# Side-chain replacements in a minibinder against a bacterial cyclophilin-like domain

The binder covers a patch of strands and loops on a bacterial cyclophilin-like domain-containing protein, where aromatic rings lie beside small residues and an acidic side chain. It has 63 residues and forms two helices.

Target sequence: MKLKMTIGQDEYIATLIDSKAVEGFITQLPLKLTLQDYAGAEKISDLPARLSAEGSPPGTAASIGDLAYYAPWGNLAIFYKSSGYASGLIKLGSIEYNAKKLASYNKPIEALLEIVNE

Starting binder: DRREKRQKMLELLRNAYGDAAAAEDIAEEMREEGVISEEDAEKMIEYLDDIKEYAEKAISILQ

Predicted structure:
């Protein structure tokens, strides 16, 4: 299953994993989110509703391109740098290409997230 | 270097928040299983909430 994220003229495609968290995430789509930078490594925005952590590891590290949910704050996190293990971080999927371009957005930006029907 | 230290501090502070939140989940499980008393569980969660609050305050200084 694939997700499209549109930021202005930029489009990103992510492959979602098979999990309870992803099932809940999909039910909230399409979403218009305001992404903000966190720690120079990721773009974040709160989700309208919490995701289930059932069946997910208690935490994970993040690789470049990872799409994740940070359960303690209830936010989507999209990584453009690697980050160490964090309790409560739940992987949802990964951006296929060009995730490092996310670093180029130096202000809060609007992103449209939607499922791709293929 | 200065940007790198700010970024590392933000990562560490969010981890402190997340670890306190994970500890709250464990305190709830201990209460349900009778490992600690209701009173001790309430105090533990109160202290962990304080850790979360102060971690967020520290983060706000850097943002």
């Amino acid at each position: 299953m694939k997700l499209k994220m549109t930021i202005g003229q930029d489009e990103y495609i992510a492959t979602l994993i098979d999990s309870k968290a992803v099932e809940g995430f999909i039910t909230q789509l399409p979403l218009k989110l305001t992404l903000q930078d966190y720690a120079g490594a990721e773009k974040i925005s709160d989700l309208p509703a919490r995701l289930s952590a059932e069946g997910s590891p208690p935490g994970t590290a993040a690789s470049i391109g990872d799409l994740a949910y940070y359960a303690p704050w209830g936010n989507l996190a999209i990584f453009y740098k690697s980050s160490g293990y964090a309790s409560g971080l739940i992987k949802l999927g990964s951006i296929e290409y060009n995730a490092k371009k996310l670093a180029s957005y130096n202000k809060p930006i609007e992103a449209l997230l939607e499922i791709v029907n293929e | 270097d200065r940007r790198e230290k700010r970024q590392k501090m933000l990562e560490l502070l969010r981890n402190a928040y997340g670890d306190a939140a994970a500890a709250e989940d464990i305190a709830e499980e201990m209460r349900e299983e009778g490992v600690i008393s209701e009173e001790d569980a309430e105090k533990m969660i109160e202290y962990l909430d304080d850790i979360k609050e102060y971690a967020e305050k520290a983060i706000s200084i850097l943002q």

All structures and binding changes here are computed by a predictive model, and none is measured.

The first helix supplies most initial contacts. Binder Gln7 and Leu10 rest against target Tyr38, Ala39 and Gly40. Binder Arg14 lies against target Tyr38, Tyr70 and Trp73 and forms a salt bridge with target Glu42. Binder Tyr17 and Ala21 meet target Pro72, while Tyr17 and the second helix's Ile59 meet target Trp73.

Each variant is built from and compared with the parent sequence, the best design up to that point. Residues belong to the binder unless marked as the target's.

## Gln7→Lys, Leu10→Lys, Arg14→Asn

As a result of these replacements, predicted affinity decreases sharply. The model cannot place the binder reliably, so the new contacts are unknown. Asparagine lacks the reach and charge that pair Arg14 with target Glu42, and lysine brings a charge to the nonpolar contact of Leu10. Either could contribute, and the parent stays.

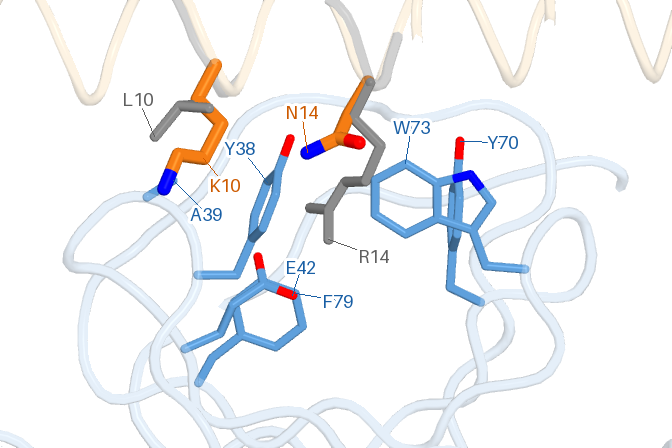
Arg14→Asn and Leu10→Lys are overlaid on the parent pose near target Tyr38, Glu42 and Tyr70, with old side chains gray, new ones orange and target residues blue. These views use one predicted model apiece and draw its polar contacts as dashes; the text goes by what most predictions agree on, which may be fewer bonds.

## Glu11→Asp, Asp19→Met, Glu56→Met

Following these changes, the binder is predicted to bind much more weakly, with no dependable pose. Glu11 only grazes target Ala39, Ser83 and Gly84, and Glu56 only grazes target Trp73. Asp19 hydrogen-bonds to target Ser87, a role that methionine fills poorly, making it a plausible cause. The variant is dropped.

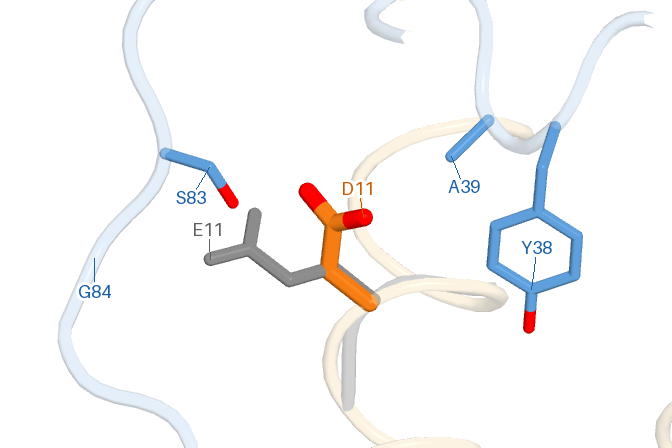
Glu11→Asp is overlaid on the parent pose beside target Ala39, Ser83 and Gly84.

## Leu10→Tyr, Gln63→Asn

For this pair, predicted binding is weakened relative to the parent, which is retained. Tyr10 keeps leucine's packing on target Tyr38 and Ala39 and its main-chain hydrogen bond to Tyr38, while Asn63 gives up a marginal contact with that ring. Elsewhere, Asn15 gains a hydrogen bond to the backbone of target Tyr85, and Gln7 leaves target Gly40. The larger side chain may shift the helix.

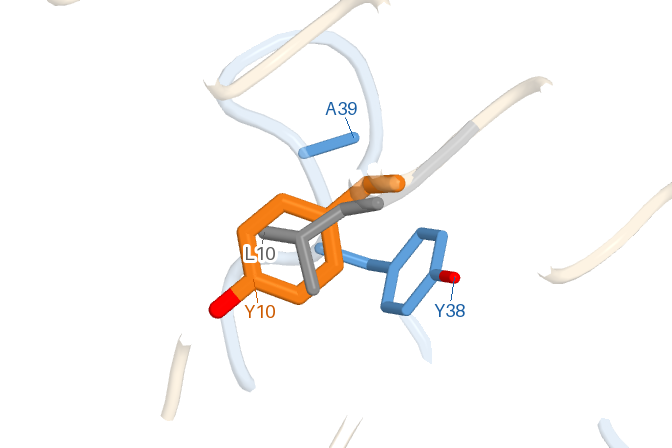
Leu10→Tyr is shown with target Tyr38 and Ala39.

## Leu10→Val, Asp19→His, Glu56→Asn

With these replacements, predicted affinity falls steeply and the binder's position becomes uncertain. Valine is shorter than leucine and less suited to a helix, so it may cover target Tyr38 less well. Histidine may not reproduce the bond from Asp19 to target Ser87. The parent is unchanged.

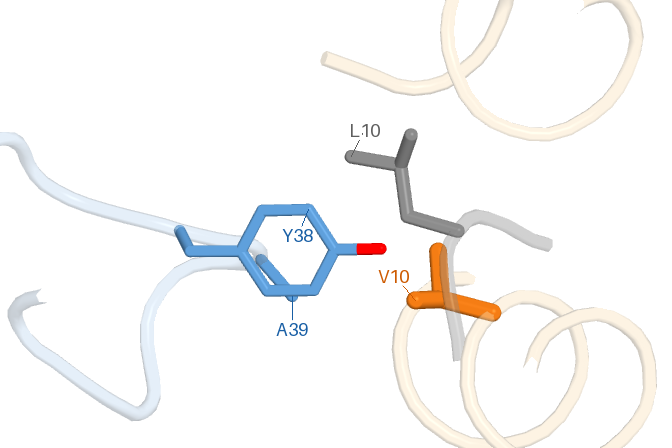
Leu10→Val is shown beside target Tyr38 and Ala39.

## Gln7→Trp, Arg14→Met, Ala22→Gln, Glu56→Phe

After these changes, modelled binding is far weaker and no reliable complex emerges. Methionine could lie against aromatic rings, but it cannot form a salt bridge with target Glu42. The other replacements add bulk near target Ala39, Ser87 and Trp73, respectively, which may compound the loss. None is kept.

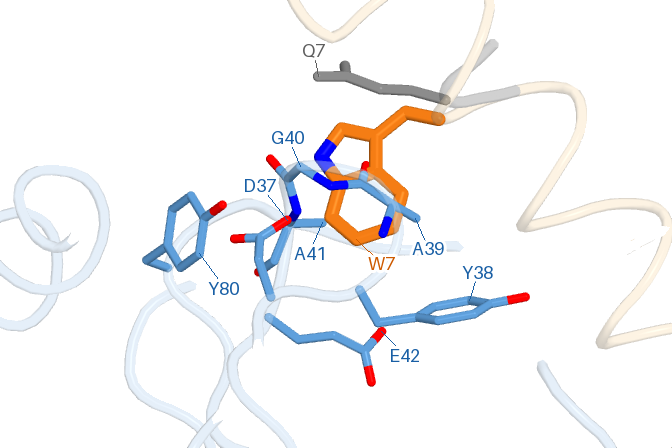
Gln7→Trp is overlaid on the parent pose near target Tyr38, Ala39 and Gly40.

## Glu33→Ala, Glu56→Pro

Predicted binding for this variant is about level with the parent, which stays in place. Position 33 has no lasting target contact in either form, and Pro56 loses the glutamate's faint contact with target Trp73. That contact appears dispensable, although proline usually disrupts a helix.

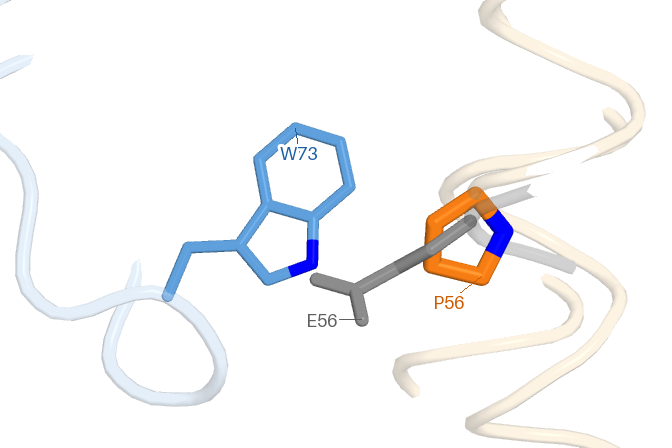
Glu56→Pro is shown with target Trp73.

## Gln7→Asn, Glu24→Gln

As a result of this pair, predicted affinity increases, and the variant becomes the parent. The shorter Asn7 still rests on target Ala39 but no longer on Gly40. Gln24 removes a negative charge outside the interface. These contacts do not explain the gain, and neither replacement is tested alone.

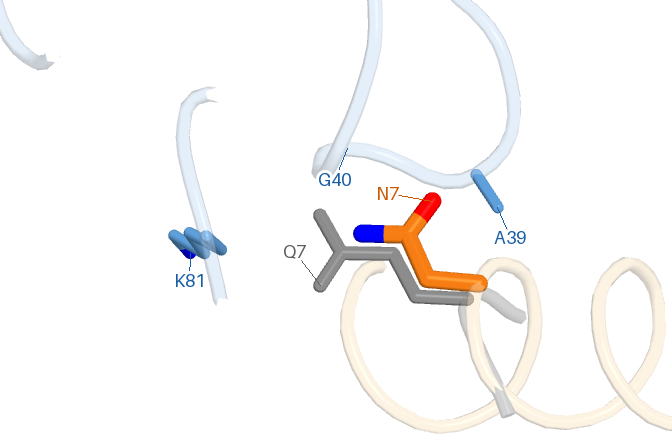
Gln7→Asn is shown near target Ala39, Gly40 and Lys81.

## Asn7→Tyr, Glu11→Asp, Arg14→Lys, Ala21→Lys

Following these replacements, the binder is expected to bind much more weakly, and its placement is unresolved. Lysine preserves the charge of Arg14 but lacks the flat guanidinium group that suits both aromatic rings and a carboxylate. Larger side chains near target Ala39 and Pro72 may also interfere. The parent stands.

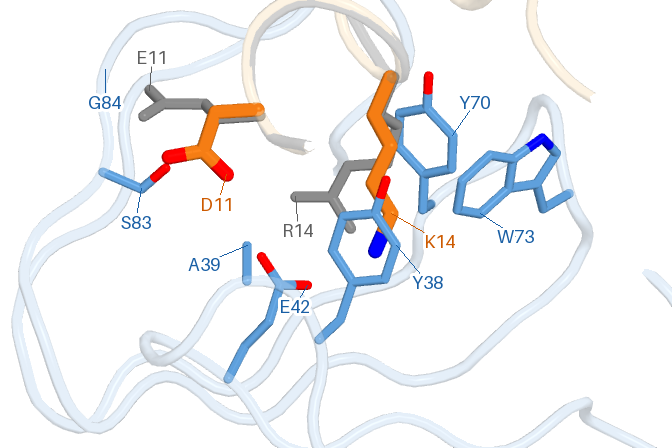
Arg14→Lys and Glu11→Asp are overlaid on the parent pose near target Ala39, Glu42, Tyr70 and Trp73.

## Leu10→Tyr, Gly18→Leu

For this combination, predicted binding is greatly weakened, with no trustworthy pose, and the variant is discarded. The Gly18 backbone hydrogen-bonds to target Tyr70, a close approach that a leucine side chain could obstruct. Tyr10 allowed a defined complex in the earlier parent, which points tentatively to Leu18 as the added difficulty.

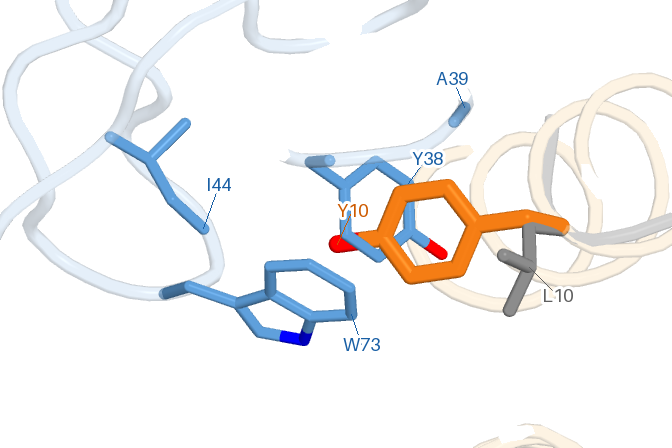
Leu10→Tyr is overlaid on the parent pose beside target Tyr38, Ala39 and Trp73.

## Glu11→Ile, Glu28→Arg, Val35→Lys

With these replacements, computed affinity rises, and all three are carried forward. Ile11 packs against target Ala39, which glutamate only brushes. A nonpolar side chain is a reasonable partner for alanine's methyl group. Arg28 and Lys35 make no lasting target contact, but they make the binder less acidic and may share in the effect.

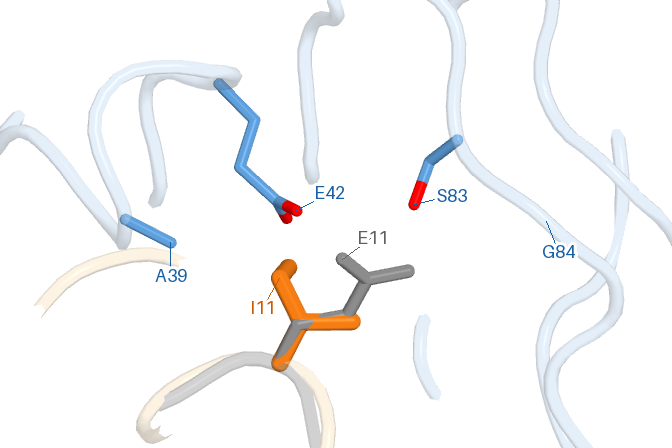
Glu11→Ile is shown with target Ala39, Glu42, Ser83 and Gly84.

## Arg31→Lys, Ile61→Leu

After this pair of changes, the binder is predicted to bind about as strongly as before. Both replacements conserve side-chain character, and neither position engages the target before or after. The parent is retained.

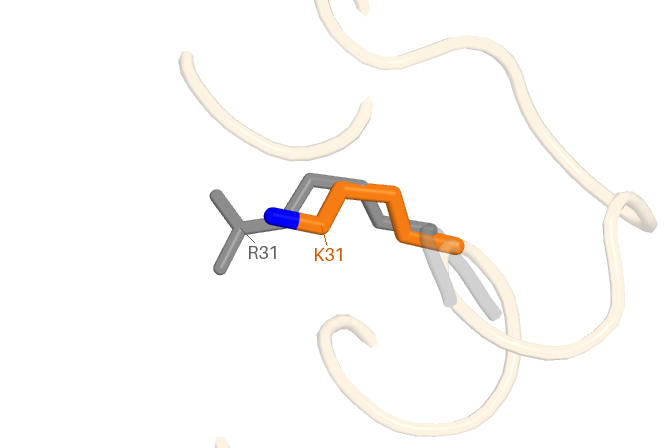
Arg31→Lys is shown with no target residue close enough to be drawn.

## Asn15→Asp, Glu46→Gly, Gln63→Arg

Modelled binding for this set is weaker than for the parent, so it is not adopted. Arg63 packs on target Tyr38, which glutamine only grazes, and Asp15 remains at the edge of target Tyr85 and Ala86. The contacts alone do not account for the decline. Gly46, away from the target, may loosen the second helix.

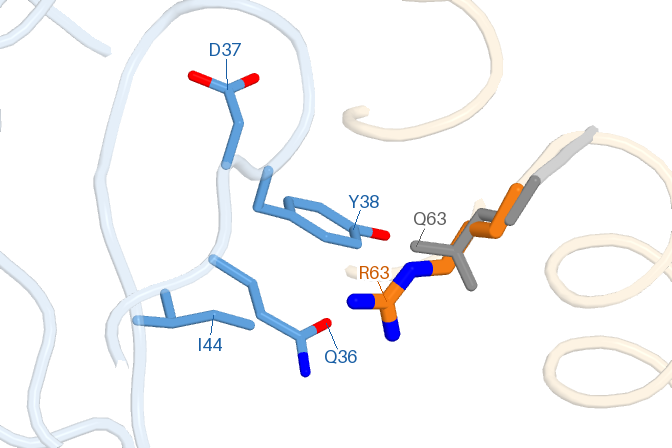
Gln63→Arg is shown near target Gln36, Asp37 and Tyr38.

## Asn7→Gly, Ile11→Val, Arg14→Lys, Ala22→Val

As a result of these replacements, predicted affinity drops sharply and no pose is well supported. Gly7 and Val11 offer less surface to target Ala39, and Val22 adds bulk near target Ser87. Lys14 recurs with different companions, strengthening the inference that charge alone cannot stand in for arginine. The parent stays.

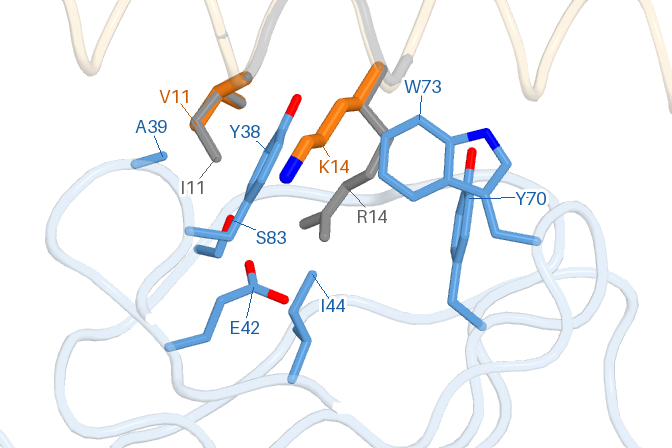
Arg14→Lys and Ile11→Val are overlaid on the parent pose near target Ala39, Glu42, Tyr70 and Trp73.

## Leu10→Met, Arg14→Trp, Tyr17→Met, Gln63→Ile

Following these changes, predicted binding is much weaker, without a credible pose. Tryptophan offers a flat surface to the target's rings but no charge for target Glu42. Met17 also removes the ring that lies against target Pro72 and Trp73. The effects cannot be separated, and the variant is dropped.

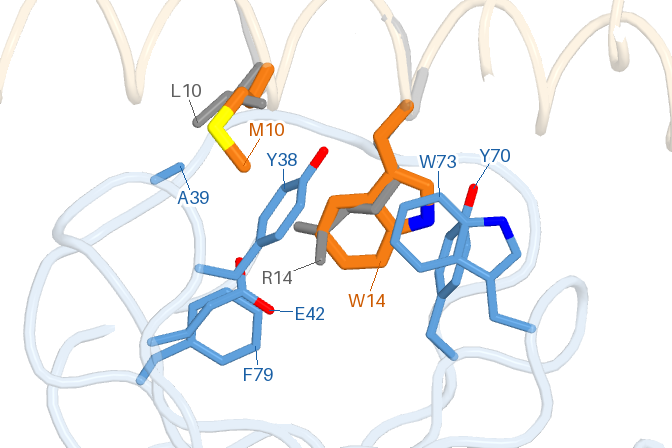
Arg14→Trp and Leu10→Met are overlaid on the parent pose near target Tyr38, Glu42, Tyr70 and Trp73.

## Asp1→Ser, Ala16→Ile, Glu29→Lys, Tyr47→Asp

For this set, predicted binding is improved relative to the parent, and the variant takes its place. None of these positions holds a target contact before or after, so direct interactions do not explain the gain. An effect on the binder's own fold or charge distribution is possible.

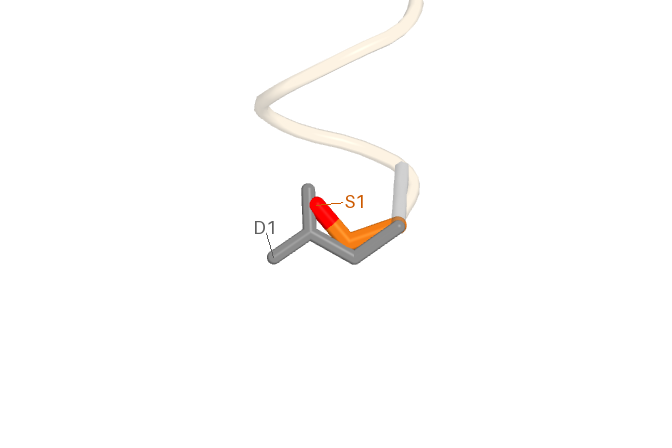
Asp1→Ser is shown with no target residue within drawing range.

## Asn7→Glu, Leu10→Ala, Tyr17→Lys, Ile59→Leu

With these replacements, predicted affinity decreases greatly, and the parent is kept. Glu7 and Leu59 preserve packing on target Ala39 and Trp73, respectively. Ala10 retains its contacts with target Tyr38 but loses Ala39. Lys17 still lies against target Pro72 and Trp73 and adds a hydrogen bond to the Pro72 backbone, while Glu56 gains one to target Trp73. The new bonds may fail to repay the loss of leucine and tyrosine surface.

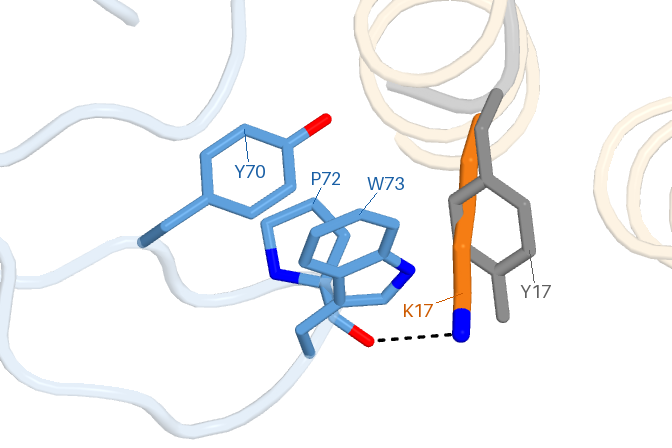
Tyr17→Lys is shown with target Tyr70, Pro72 and Trp73.

## Asn7→Asp, Ile11→Val, Arg14→Val, Tyr17→Phe

After these changes, the binder is expected to bind far more weakly and cannot be positioned with confidence. Phe17 keeps an aromatic ring, and Asp7 and Val11 stay close to the former shapes. Val14 is the likeliest cause, lacking both the length to span the target's rings and the charge for target Glu42. None is adopted.

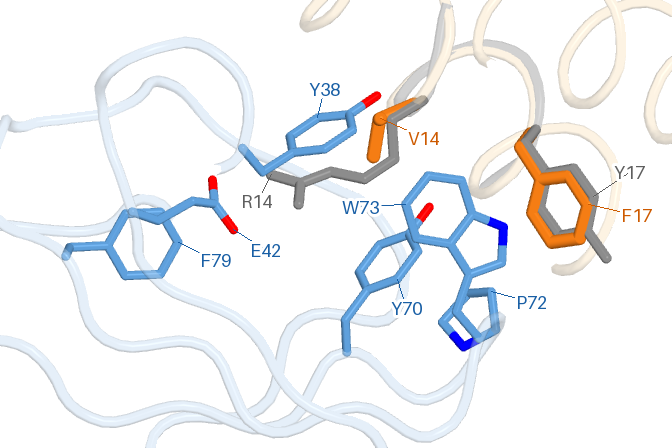
Arg14→Val and Tyr17→Phe are overlaid on the parent pose near target Glu42, Tyr70, Pro72 and Trp73.

## Arg14→Lys, Gly18→Thr, Ile59→Leu

Computed binding for this variant is greatly weakened relative to the parent, again without a reliable pose. Leu59 has already proved compatible with packing on target Trp73. Lys14 and Thr18 alter both residues whose backbones hydrogen-bond to target Tyr70, and threonine's branch may crowd that ring. The parent remains.

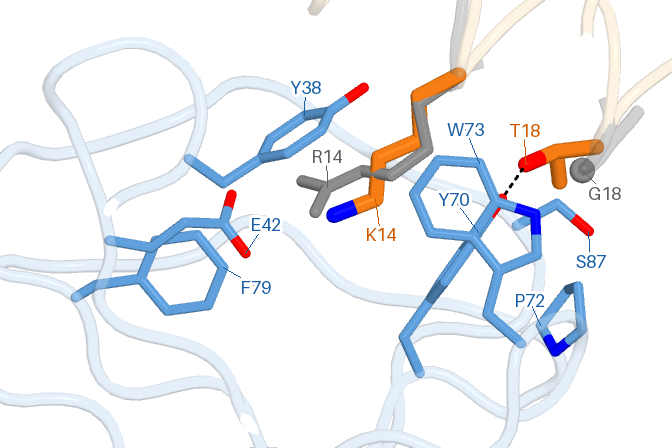
Arg14→Lys and Gly18→Thr are shown near target Glu42, Tyr70, Trp73 and Ser87.

## The resulting design and the target's preferences

The best design carries Asp1→Ser, Gln7→Asn, Glu11→Ile, Ala16→Ile, Glu24→Gln, Glu28→Arg, Glu29→Lys, Val35→Lys and Tyr47→Asp. It is predicted to bind far better than the starting binder, with a confidently modelled interface.

Final binder: SRREKRNKMLILLRNIYGDAAAAQDIARKMREEGKISEEDAEKMIEDLDDIKEYAEKAISILQ

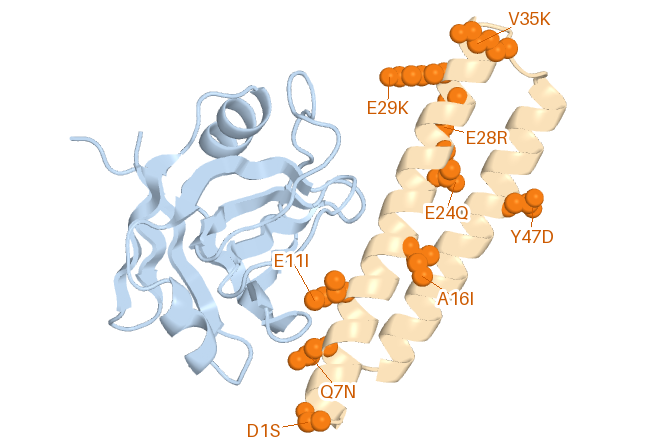
The whole final complex is shown with the target pale blue, the binder pale orange and side chains that differ from the start as orange spheres.

Because replacements always come in groups, preferences at single positions are inferences. The predictions most consistently favor arginine at position 14, lying against target Tyr38, Tyr70 and Trp73 and paired with target Glu42. Every variant lacking it, including those with lysine, has much weaker predicted binding.

Around it, the predictions favor nonpolar packing from Leu10 on target Tyr38 and Ala39, from Tyr17 on target Pro72 and Trp73, and from Ile59 on target Trp73. Compact, polar Asn7 and nonpolar Ile11 appear to suit target Ala39. Gly18 lets the backbone approach target Tyr70, and Asp19 supplies a hydrogen-bond acceptor for target Ser87.

The predictions argue against replacing Arg14 or Asp19, adding a side chain at position 18, and shrinking or enlarging Leu10. Extra peripheral contacts do not by themselves improve predicted binding, and positions away from the target leave the most room for change.